Stepwise side-chain changes in an 88-residue minibinder against a 3-hydroxyacyl-ACP dehydratase from Tannerella

The most distinctive residue of the site considered here is a loop histidine followed directly by a phenylalanine: a polar, aromatic side chain on the edge of a largely nonpolar surface. The target is the 3-hydroxyacyl-ACP dehydratase of Tannerella, possibly a single domain of it, and enzymes of this family act in bacterial fatty acid synthesis. The structures and outcomes below were all computed, none measured; each comparison rests on a model's own judgement of the interface, and whether any of these designs binds is unknown.

Target sequence: MLNNTFYTIRKRTDTEGGVDYRVSLNASHVIYEAHFPGNPVTPGVCIIQMVKELVEAYRDTTFLLRTIKNVKFMKVIDPRIVGELTFALNVTTQDDGMTIVSGIVGEGDTIFSKINLIFEEVK

Starting minibinder sequence: PSEKAKVLAKILLGDDDFSFDEESFEKAFDKISDALKKGERTIYIKVKFKNKSINPQYFLIFLDAIEYEIKKKFGEAFELEVPFEYED

Predicted complex (target, then binder):
């Protein structure tokens, strides 16, 4: 779990198709010491983990990541330069019970990542 | 690259013994490298898992290591499209 250690939720804004979360990154987190010494870069896997945790908070449930439909890491996120991020998430439940999450990770006019994930609710 | 992946596996997945197969890493790296040399910037990697209990985040940690090495070599961003399939 990265919440309140790697990032902190600053604002939640419910939208028509889902939710926007504004988060701040912890540039002093041990992940950034390993990834990479002297050149902190937000790992793509951490972006996906943050999306999972945010959508779990949105739906008040636990998910398993089942499918990565696609993922685009378009710009590097240096936590010393990019202090806050917006996760714009569209969340749809399919007829088979799977949950599709489409997300854009950005700040201002900058887009850092685009993601498309499929989750299965636990229990 | 393996040592950075171990830190991520420990923190994200609680796995203190993680390692990835170096042959599989080199094959994926070469496939992406060849595609980039041809001018492709959207790379498709088809992944099939034998076991539904495998957490796809392990594969993301593996891809993170590849992306880092590719960026070091080529200095370019690229897009990955990774459809997951589970085999029974």
């Amino acid at each position: 779990m990265l919440n309140n250690t790697f990032y902190t939720i600053r604002k939640r804004t419910d939208t028509e198709g889902g939710v926007d979360y504004r988060v701040s990154l912890n540039a002093s987190h041990v992940i950034y010491e390993a990834h990479f010494p002297g050149n902190p870069v937000t790992p793509g896997v951490c972006i996906i983990q943050m999306v999972k945790e945010l959508v779990e908070a949105y739906r008040d449930t636990t998910f398993l990541l089942r499918t990565i439909k696609n993922v685009k890491f378009m710009k590097v996120i240096d936590p010393r330069i990019v202090g806050e991020l917006t996760f714009a998430l569209n969340v749809t439940t399919q007829d088979d019970g799977m949950t599709i999450v489409s997300g854009i990770v950005g700040e201002g006019d900058t887009i850092f990542s685009k993601i498309n994930l499929i989750f299965e609710e636990v229990k | 690259p393996s040592e950075k992946a171990k830190v991520l596996a420990k923190i994200l997945l609680g796995d203190d013994d993680f390692s990835f197969d170096e042959e599989s890493f080199e094959k994926a790296f070469d496939k992406i490298s060849d595609a980039l040399k041809k001018g492709e910037r959207t790379i498709y990697i088809k992944v099939k898992f034998k076991n539904k209990s495998i957490n796809p985040q392990y594969f993301l940690i593996f891809l993170d290591a590849i992306e880092y090495e590719i960026k070091k070599k080529f200095g370019e961003a690229f897009e990955l499209e990774v459809p997951f399939e589970y085999e029974d």

The histidine is His35 and its neighbour is Phe36. Beside them lie Pro43 and Val45 of the target, and further along a target strand runs from Leu65 to Phe73, with lysines at positions 69 and 72. The starting binder met this surface with three elements. Its first helix placed Leu8, Ile11 and Leu12 against the nonpolar patch around Ile31 and Val45. Its third helix added Leu60 and Ile61 near Val45, and Asp64 at His35. Its second strand lay along the target strand. Each design below was compared with the baseline, meaning the best design up to that point.

The first design carried Val7Leu. Val7, on helix 1 of the binder, rested against the target's Ala34. The change was predicted to spare affinity for the target, and the baseline was kept. Leu7 made only light contact with Val30, Ile31 and Ala34, while Lys4 gained contact with His35 and a few neighbouring contacts were lost. One nonpolar side chain had replaced another of similar size, which probably explains the small effect.

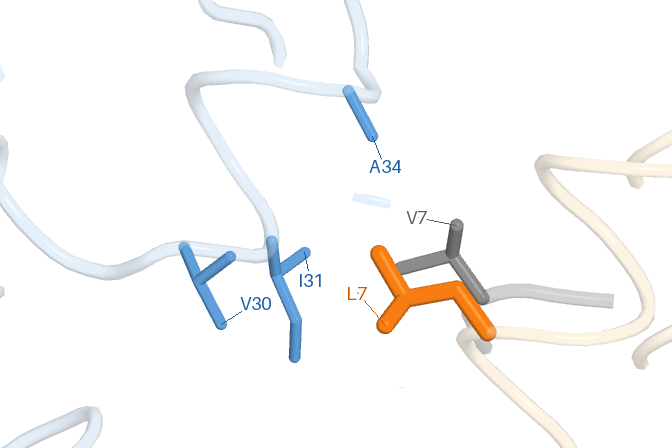
Close-up of Val7Leu, with the old side chain in gray, the new one in orange and the target's Val30, Ile31 and Ala34 in blue. Dashes in these pictures mark polar contacts in a single prediction; the text goes by what most predictions agree on, which may be fewer bonds.

Consider next Ile61Ala together with Glu81Gly. Ile61, on helix 3, was set against Val45 of the target; Glu81, on strand 2, lay against Asn70 and hydrogen-bonded to it. Relative to the baseline, the predicted affinity of this binder was lowered, and the baseline stayed in place. The model gave no reliable placement for either new residue. Alanine offers less nonpolar surface than isoleucine, and glycine has no side chain to replace the glutamate's, so both changes may have contributed; the pair does not separate them.

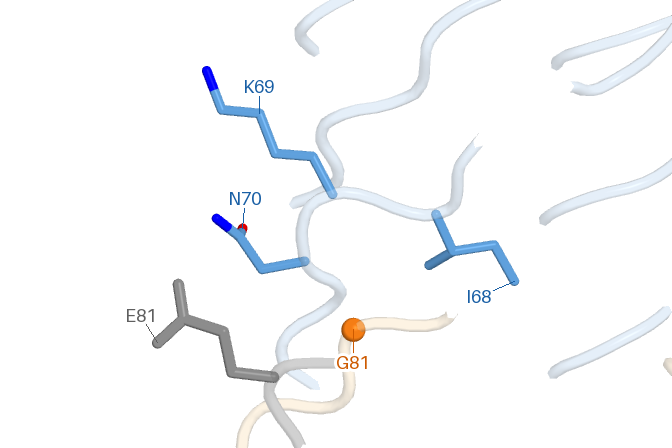
Close-up of Glu81Gly, with the target's Ile68, Lys69 and Asn70 drawn.

The following design combined Lys4Leu and Leu60Tyr. Lys4, near the start of helix 1, lay along the target's Phe36, and Leu60, on helix 3, sat among Val45, Ile48 and Ile68. With both changes installed, the model expected an equivalent binder, and the baseline was not replaced. Leu4 reached Ala34 and His35 as well as Phe36, and Tyr60 kept all three of the old leucine's contacts. Against this, Glu81 lost its hydrogen bond to Asn70, and the backbone of Lys52 lost its own to Arg66. These gains and losses may have offset one another.

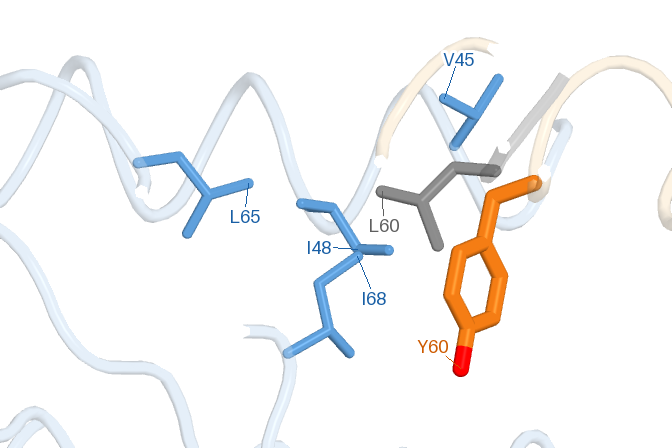
Close-up of Leu60Tyr, with the target's Val45, Ile48, Leu65 and Ile68 drawn.

Two helix 1 residues were then changed at once, Leu8Ala and Ile11Thr. Leu8 was in contact with Ile31, Pro43 and Val45 of the target, and Ile11 with Ile31. The two changes together were predicted to compromise affinity, so the baseline stood. Neither new side chain was placed with confidence. Alanine is smaller than leucine and threonine more polar than isoleucine, so a weakened nonpolar contact is a reasonable inference, though not one that can be assigned to either position.

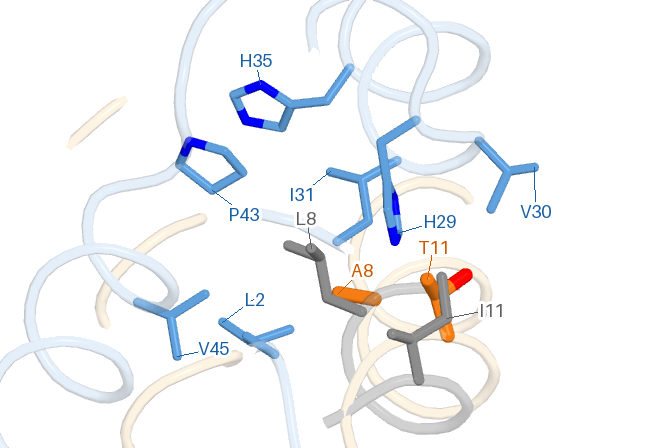
Close-up of Leu8Ala and Ile11Thr, with the target's Leu2, His29, Val30, Ile31, His35, Pro43 and Val45 drawn.

Leu80Phe came next. Leu80, on strand 2, made only slight contact with the target's Val71. Relative to the baseline, predicted affinity was neither raised nor lowered, and the baseline was unchanged. Phe80 touched Val71 and Lys72, again lightly. The added aromatic bulk apparently found little new surface to cover.

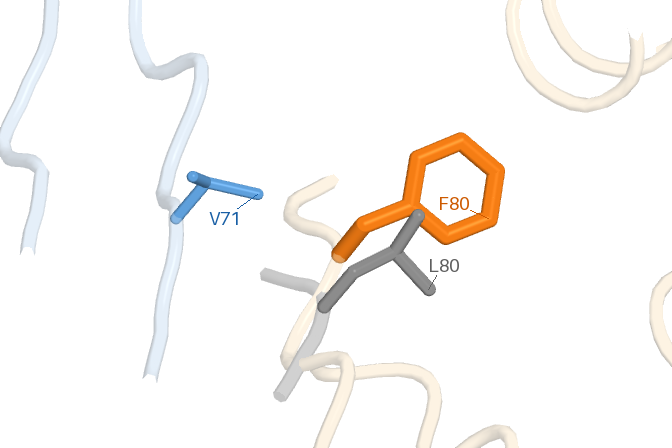
Close-up of Leu80Phe, with the target's Val71 drawn.

In Asp64Glu, an acidic residue of helix 3 was lengthened. Asp64 lay against the target's His35 and hydrogen-bonded to it. With Glu64 installed, the design was predicted to be an inferior binder, and the baseline was retained. No dependable position was found for the glutamate. Since the negative charge was kept, the extra length is the likelier cause.

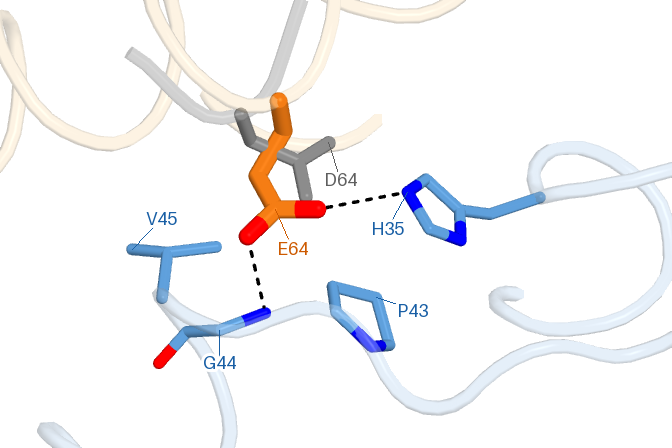
Close-up of Asp64Glu, with the target's His35, Pro43, Gly44 and Val45 drawn.

Another design changed the same position differently, pairing Asp64Ser with Leu12Phe. Asp64 had its contacts with His35, and Leu12, on helix 1, was bordered by the target's Leu2, Val45, Cys46 and Gln49. This pair was predicted to compromise affinity for the target, and the baseline remained. Neither residue was confidently positioned. Serine lacks the aspartate's charge and phenylalanine is bulkier than leucine; either could have been responsible.

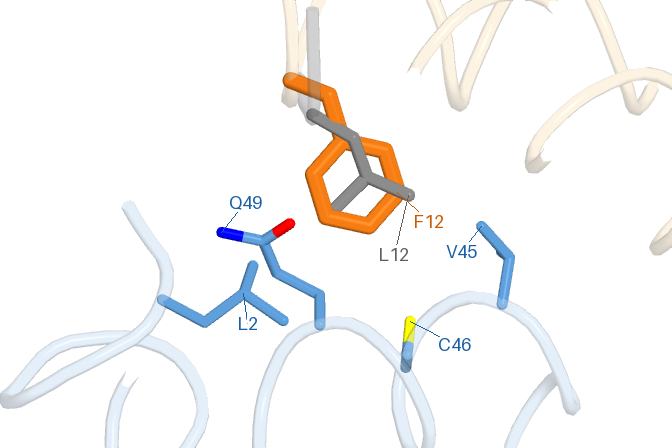
Close-up of Leu12Phe, with the target's Leu2, Val45, Cys46 and Gln49 drawn.

Consider Glu67Phe, also on helix 3. Glu67 had no lasting contact with the target. Relative to the baseline, the predicted affinity of the binder was about the same, and the baseline was kept. Phe67 brushed against Phe73, while Leu8 lost its contact with Val45. So slight a new contact gives little reason to expect a gain.

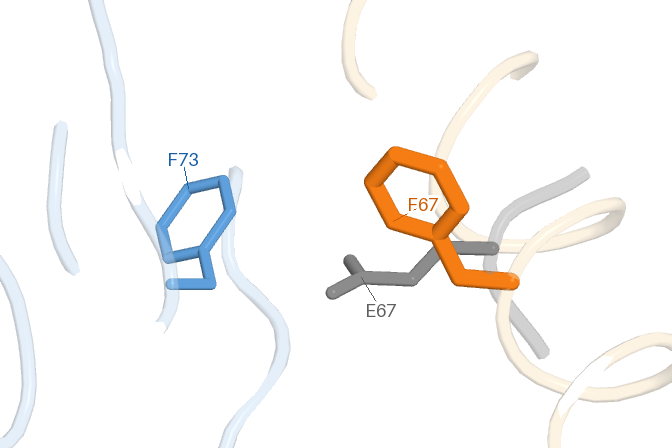
Close-up of Glu67Phe, with the target's Phe73 drawn.

Position 8 was then changed alone, as Leu8Asp. The leucine still lay among Ile31, Pro43 and Val45. With aspartate installed, the model expected an inferior binder, and the baseline did not move. The new residue had no trustworthy placement. A negative charge set among nonpolar target side chains is the probable reason, and here no second change clouds the result.

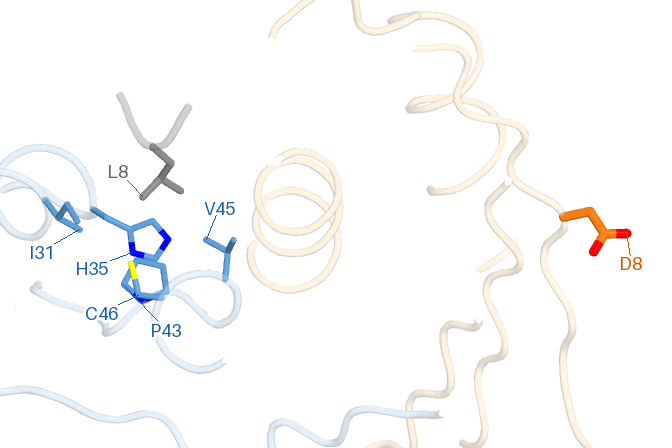
Close-up of Leu8Asp, laid onto the pose of the earlier design, with the target's Ile31, His35, Pro43, Val45 and Cys46 drawn.

Pro83Gln followed, on strand 2. Pro83 made faint contact with Ile68 and Lys69 of the target. The change was predicted to boost affinity by a large margin, and this design became the new baseline. Gln83 touched Ile68, Lys69 and Asn70, still only faintly. Leu80 gained contact with Phe73, and the backbone hydrogen bond from Lys52 to Arg66 was lost. The direct contacts are too slight to account for the gain; a possible reason is that proline, which lacks a backbone N-H, suits a strand poorly.

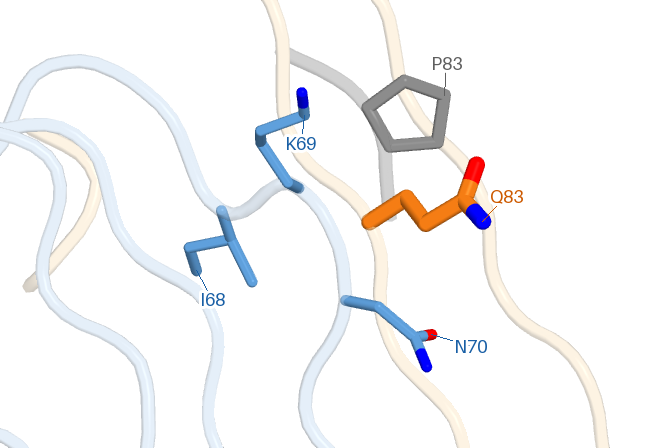
Close-up of Pro83Gln, with the target's Ile68, Lys69 and Asn70 drawn.

On this new baseline, Leu12Ile was tried. Leu12 again bordered Leu2, Val45, Cys46 and Gln49. Relative to the baseline, predicted affinity was essentially unaltered, so Leu12 was kept. Ile12 held on to Val45 and Gln49 but not to Leu2 or Cys46, and Pro56 gained contact with Arg66. Leucine and isoleucine are equal in size and both nonpolar, in keeping with the result.

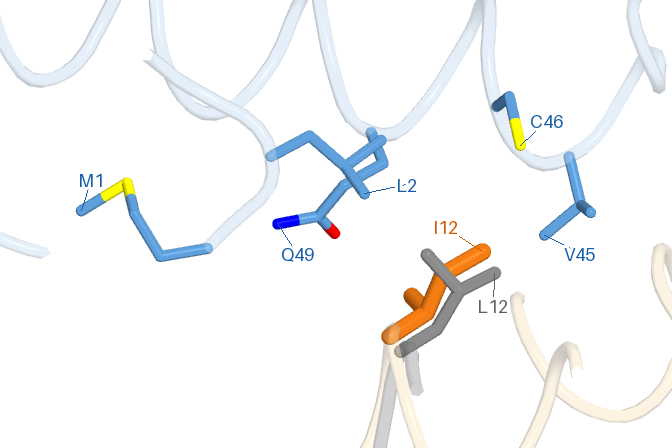
Close-up of Leu12Ile, with the target's Met1, Leu2, Val45, Cys46 and Gln49 drawn.

Gln83Ser returned to strand 2, where Gln83 touched Ile68, Lys69 and Asn70 lightly. With serine installed, the design was predicted to be an equivalent binder, and the baseline kept its glutamine. Ser83 retained the faint contacts with Ile68 and Lys69. Serine is shorter, so the earlier gain at this position probably owed more to the loss of proline than to the particular reach of glutamine.

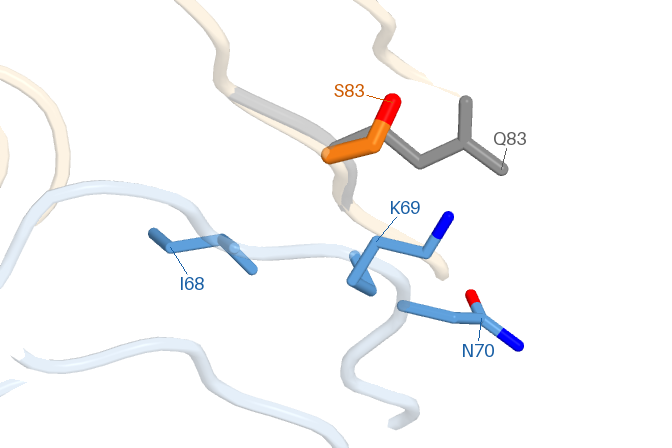
Close-up of Gln83Ser, with the target's Ile68, Lys69 and Asn70 drawn.

Two strand 2 glutamates were changed together next, as Glu79Lys and Glu81Tyr. In the current baseline Glu79 was set against the target's Met74, while Glu81 hydrogen-bonded to Asn70 and formed a salt bridge with Lys72. The pair was predicted to compromise affinity severely, and the baseline was left as it was. Neither new side chain was placed reliably. The binder had lost negative charge, and gained a positive one, close to a target lysine, which is the likely difficulty; the separate shares are unknown.

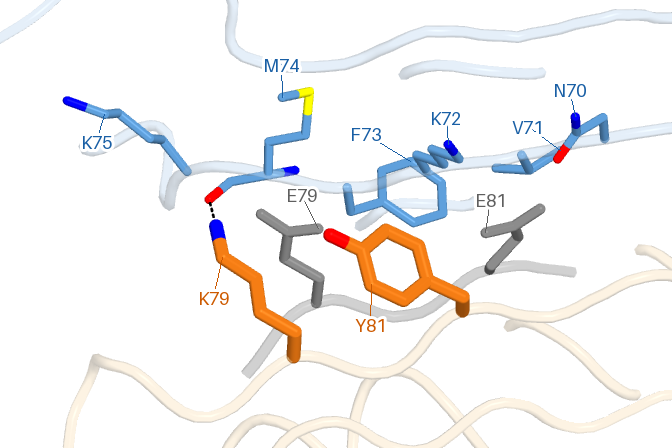
Close-up of Glu79Lys and Glu81Tyr, with the target's Asn70, Val71, Lys72, Phe73, Met74 and Lys75 drawn.

Glu79Gln tested one of these positions by itself, with Glu79 again resting on Met74. Relative to the baseline, predicted affinity was neither raised nor lowered, and glutamate was retained. Gln79 kept the contact with Met74. The two side chains are similar in size, and the negative charge at this position appears to be dispensable.

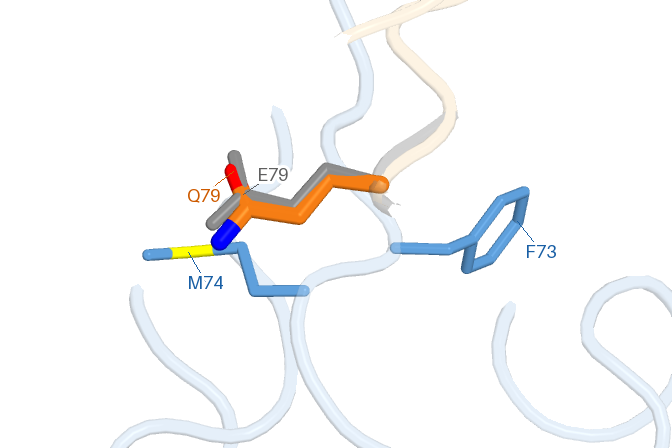
Close-up of Glu79Gln, with the target's Phe73 and Met74 drawn.

Lys71Arg lay at the end of helix 3, where Lys71 came only marginally into contact with the target's Val76. With arginine installed, the model expected a superior binder, and this design became the new baseline. Arg71 touched the same valine just as lightly. The positive charge was preserved, but the contacts do not explain the improvement.

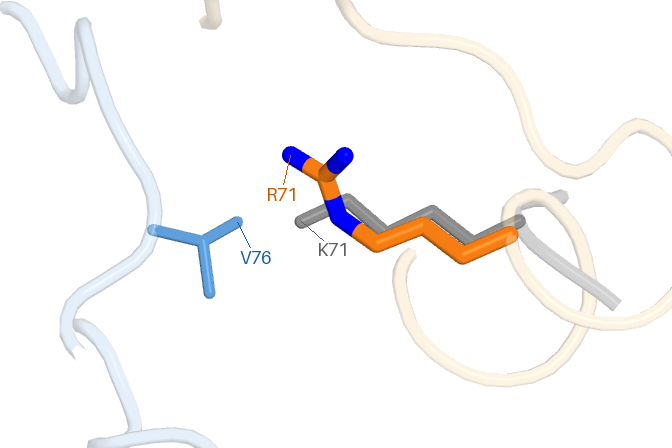
Close-up of Lys71Arg, with the target's Val76 drawn.

Consider then Lys4Phe with Tyr68His. Lys4 lay against Ala34 and Phe36 of the target, and Tyr68, on helix 3, against Phe36. The pair was predicted to boost affinity for the target, and it was carried forward as the new baseline. Phe4 now met Ala34, His35 and Pro43, while His68 hydrogen-bonded to His35 and lay against it and Phe36. Elsewhere, Ile11 reached His29, Pro56 reached Arg66, and Asp64 exchanged its hydrogen bond to His35 for one to the backbone of Gly44. Val7 and Leu8 each lost a contact. An aromatic ring on nonpolar surface and a polar ring beside His35 both suit the site, but the two changes were never separated.

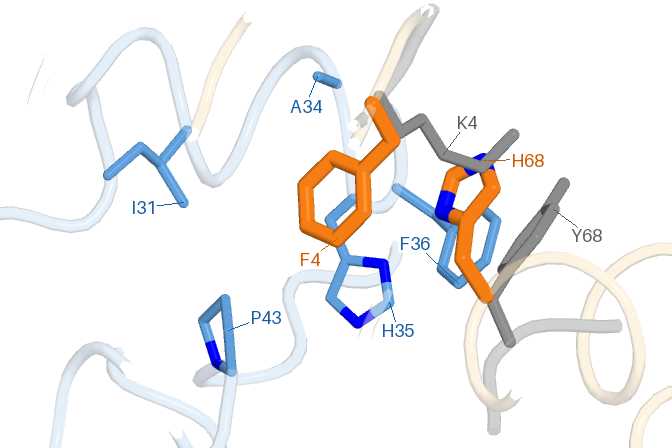
Close-up of Lys4Phe and Tyr68His, with the target's Ile31, Ala34, His35, Phe36 and Pro43 drawn.

The next design carried Arg71Trp. In the new baseline Arg71 lay against Phe36 and Val41. Relative to that baseline, predicted affinity was lowered by a wide margin, and arginine stayed. Trp71 found Phe36 and Pro37, but Glu67 and His68 both lost hydrogen bonds to His35, and Ile11 lost His29. The bulky, uncharged ring may have disturbed its polar neighbours.

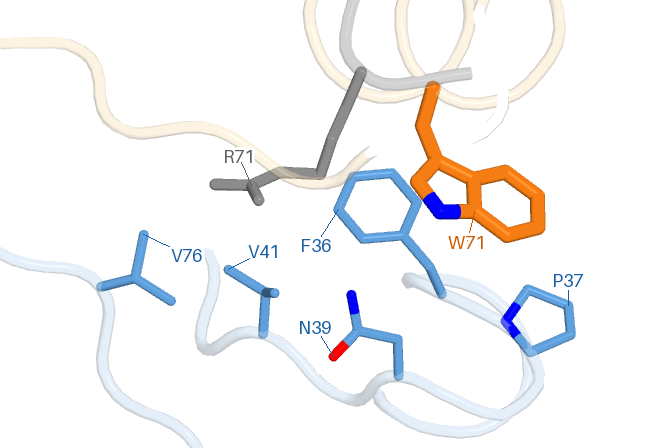
Close-up of Arg71Trp, with the target's Phe36, Pro37, Asn39, Val41 and Val76 drawn.

Gln57Asp and Ile61Leu were combined on helix 3. Gln57 hydrogen-bonded to the target's Gln49, and Ile61 lay on Val45. With both installed, the design was predicted to be a far inferior binder, and the baseline was unchanged. Asp57 and Leu61 made only glancing contacts, the hydrogen bond to Gln49 was gone, and the helix 1 contacts were rearranged. Aspartate is shorter than glutamine and charged, which may have mattered, though the contribution of Leu61 cannot be excluded.

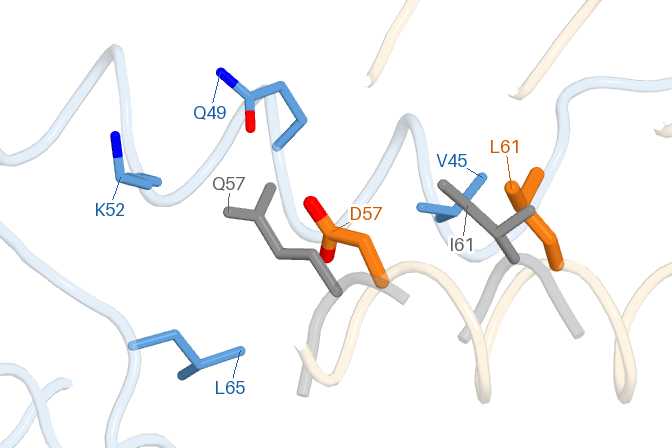
Close-up of Gln57Asp and Ile61Leu, with the target's Val45, Gln49, Lys52 and Leu65 drawn.

Phe4Met and Leu8Trp were made together on helix 1. Phe4 touched Ala34, His35 and Pro43, and Leu8 touched Ile31 and Val45. The pair was predicted to compromise affinity strongly, and the baseline held. Met4 kept only Ala34. Trp8 covered Ile31, His35, Pro43 and Val45, yet Ile11 lost His29, Ile61 lost Val45 and Asp64 lost Pro43. The larger tryptophan may have gained its own contacts at its neighbours' expense.

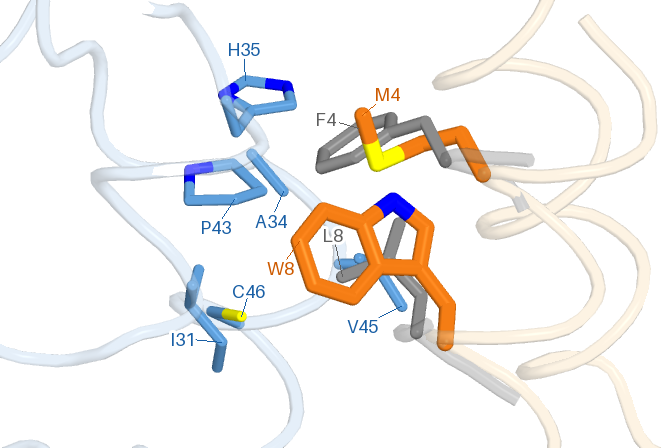
Close-up of Phe4Met and Leu8Trp, with the target's Ile31, Ala34, His35, Pro43, Val45 and Cys46 drawn.

The best design overall was therefore the one carrying Lys4Phe, Tyr68His, Lys71Arg and Pro83Gln. It was predicted to bind far better than the starting design, with a confidently modelled interface.

Final minibinder sequence: PSEFAKVLAKILLGDDDFSFDEESFEKAFDKISDALKKGERTIYIKVKFKNKSINPQYFLIFLDAIEHEIRKKFGEAFELEVQFEYED

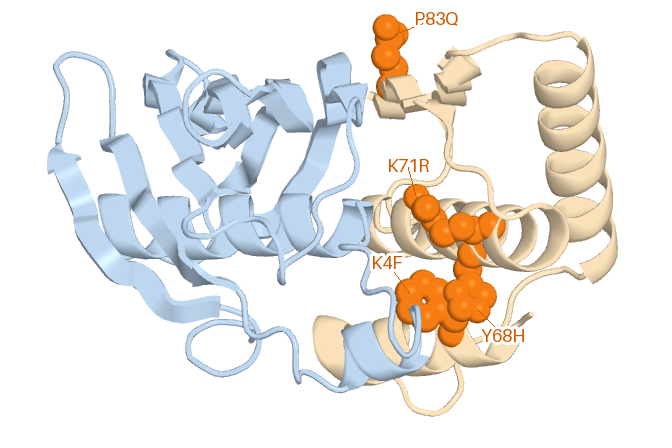
The whole final complex, with the target in pale blue, the binder in pale orange and the side chains that differ from the starting design as orange spheres.

Taken together, the predictions favor a binder that fills the nonpolar ground around the target's Ile31, Pro43 and Val45 with side chains of moderate size. Position 8 should remain leucine: aspartate failed there alone, and alanine and tryptophan failed in pairs. Position 12 accepted leucine or isoleucine, whereas phenylalanine appeared only in a losing pair. Isoleucine at 11 and 61 is the cautious choice, since its replacements were never tested alone. Around His35 and Phe36, the predictions favor phenylalanine at 4 with histidine at 68, credited jointly, and aspartate at 64, where lengthening to glutamate was costly. Arginine at 71 was preferred to lysine and strongly preferred to tryptophan. Along the target strand, position 83 should not be proline, while glutamine and serine served equally. Glutamate at 81 matches Asn70 and Lys72, and both of its replacements fell in losing pairs; position 79 tolerated glutamine, but lysine there was part of a severe loss. Gln57 is best kept for its hydrogen bond to Gln49, with the same reservation about paired changes. What to avoid, above all, is charge buried in the nonpolar patch, and bulk that gains contacts of its own while its neighbours lose theirs.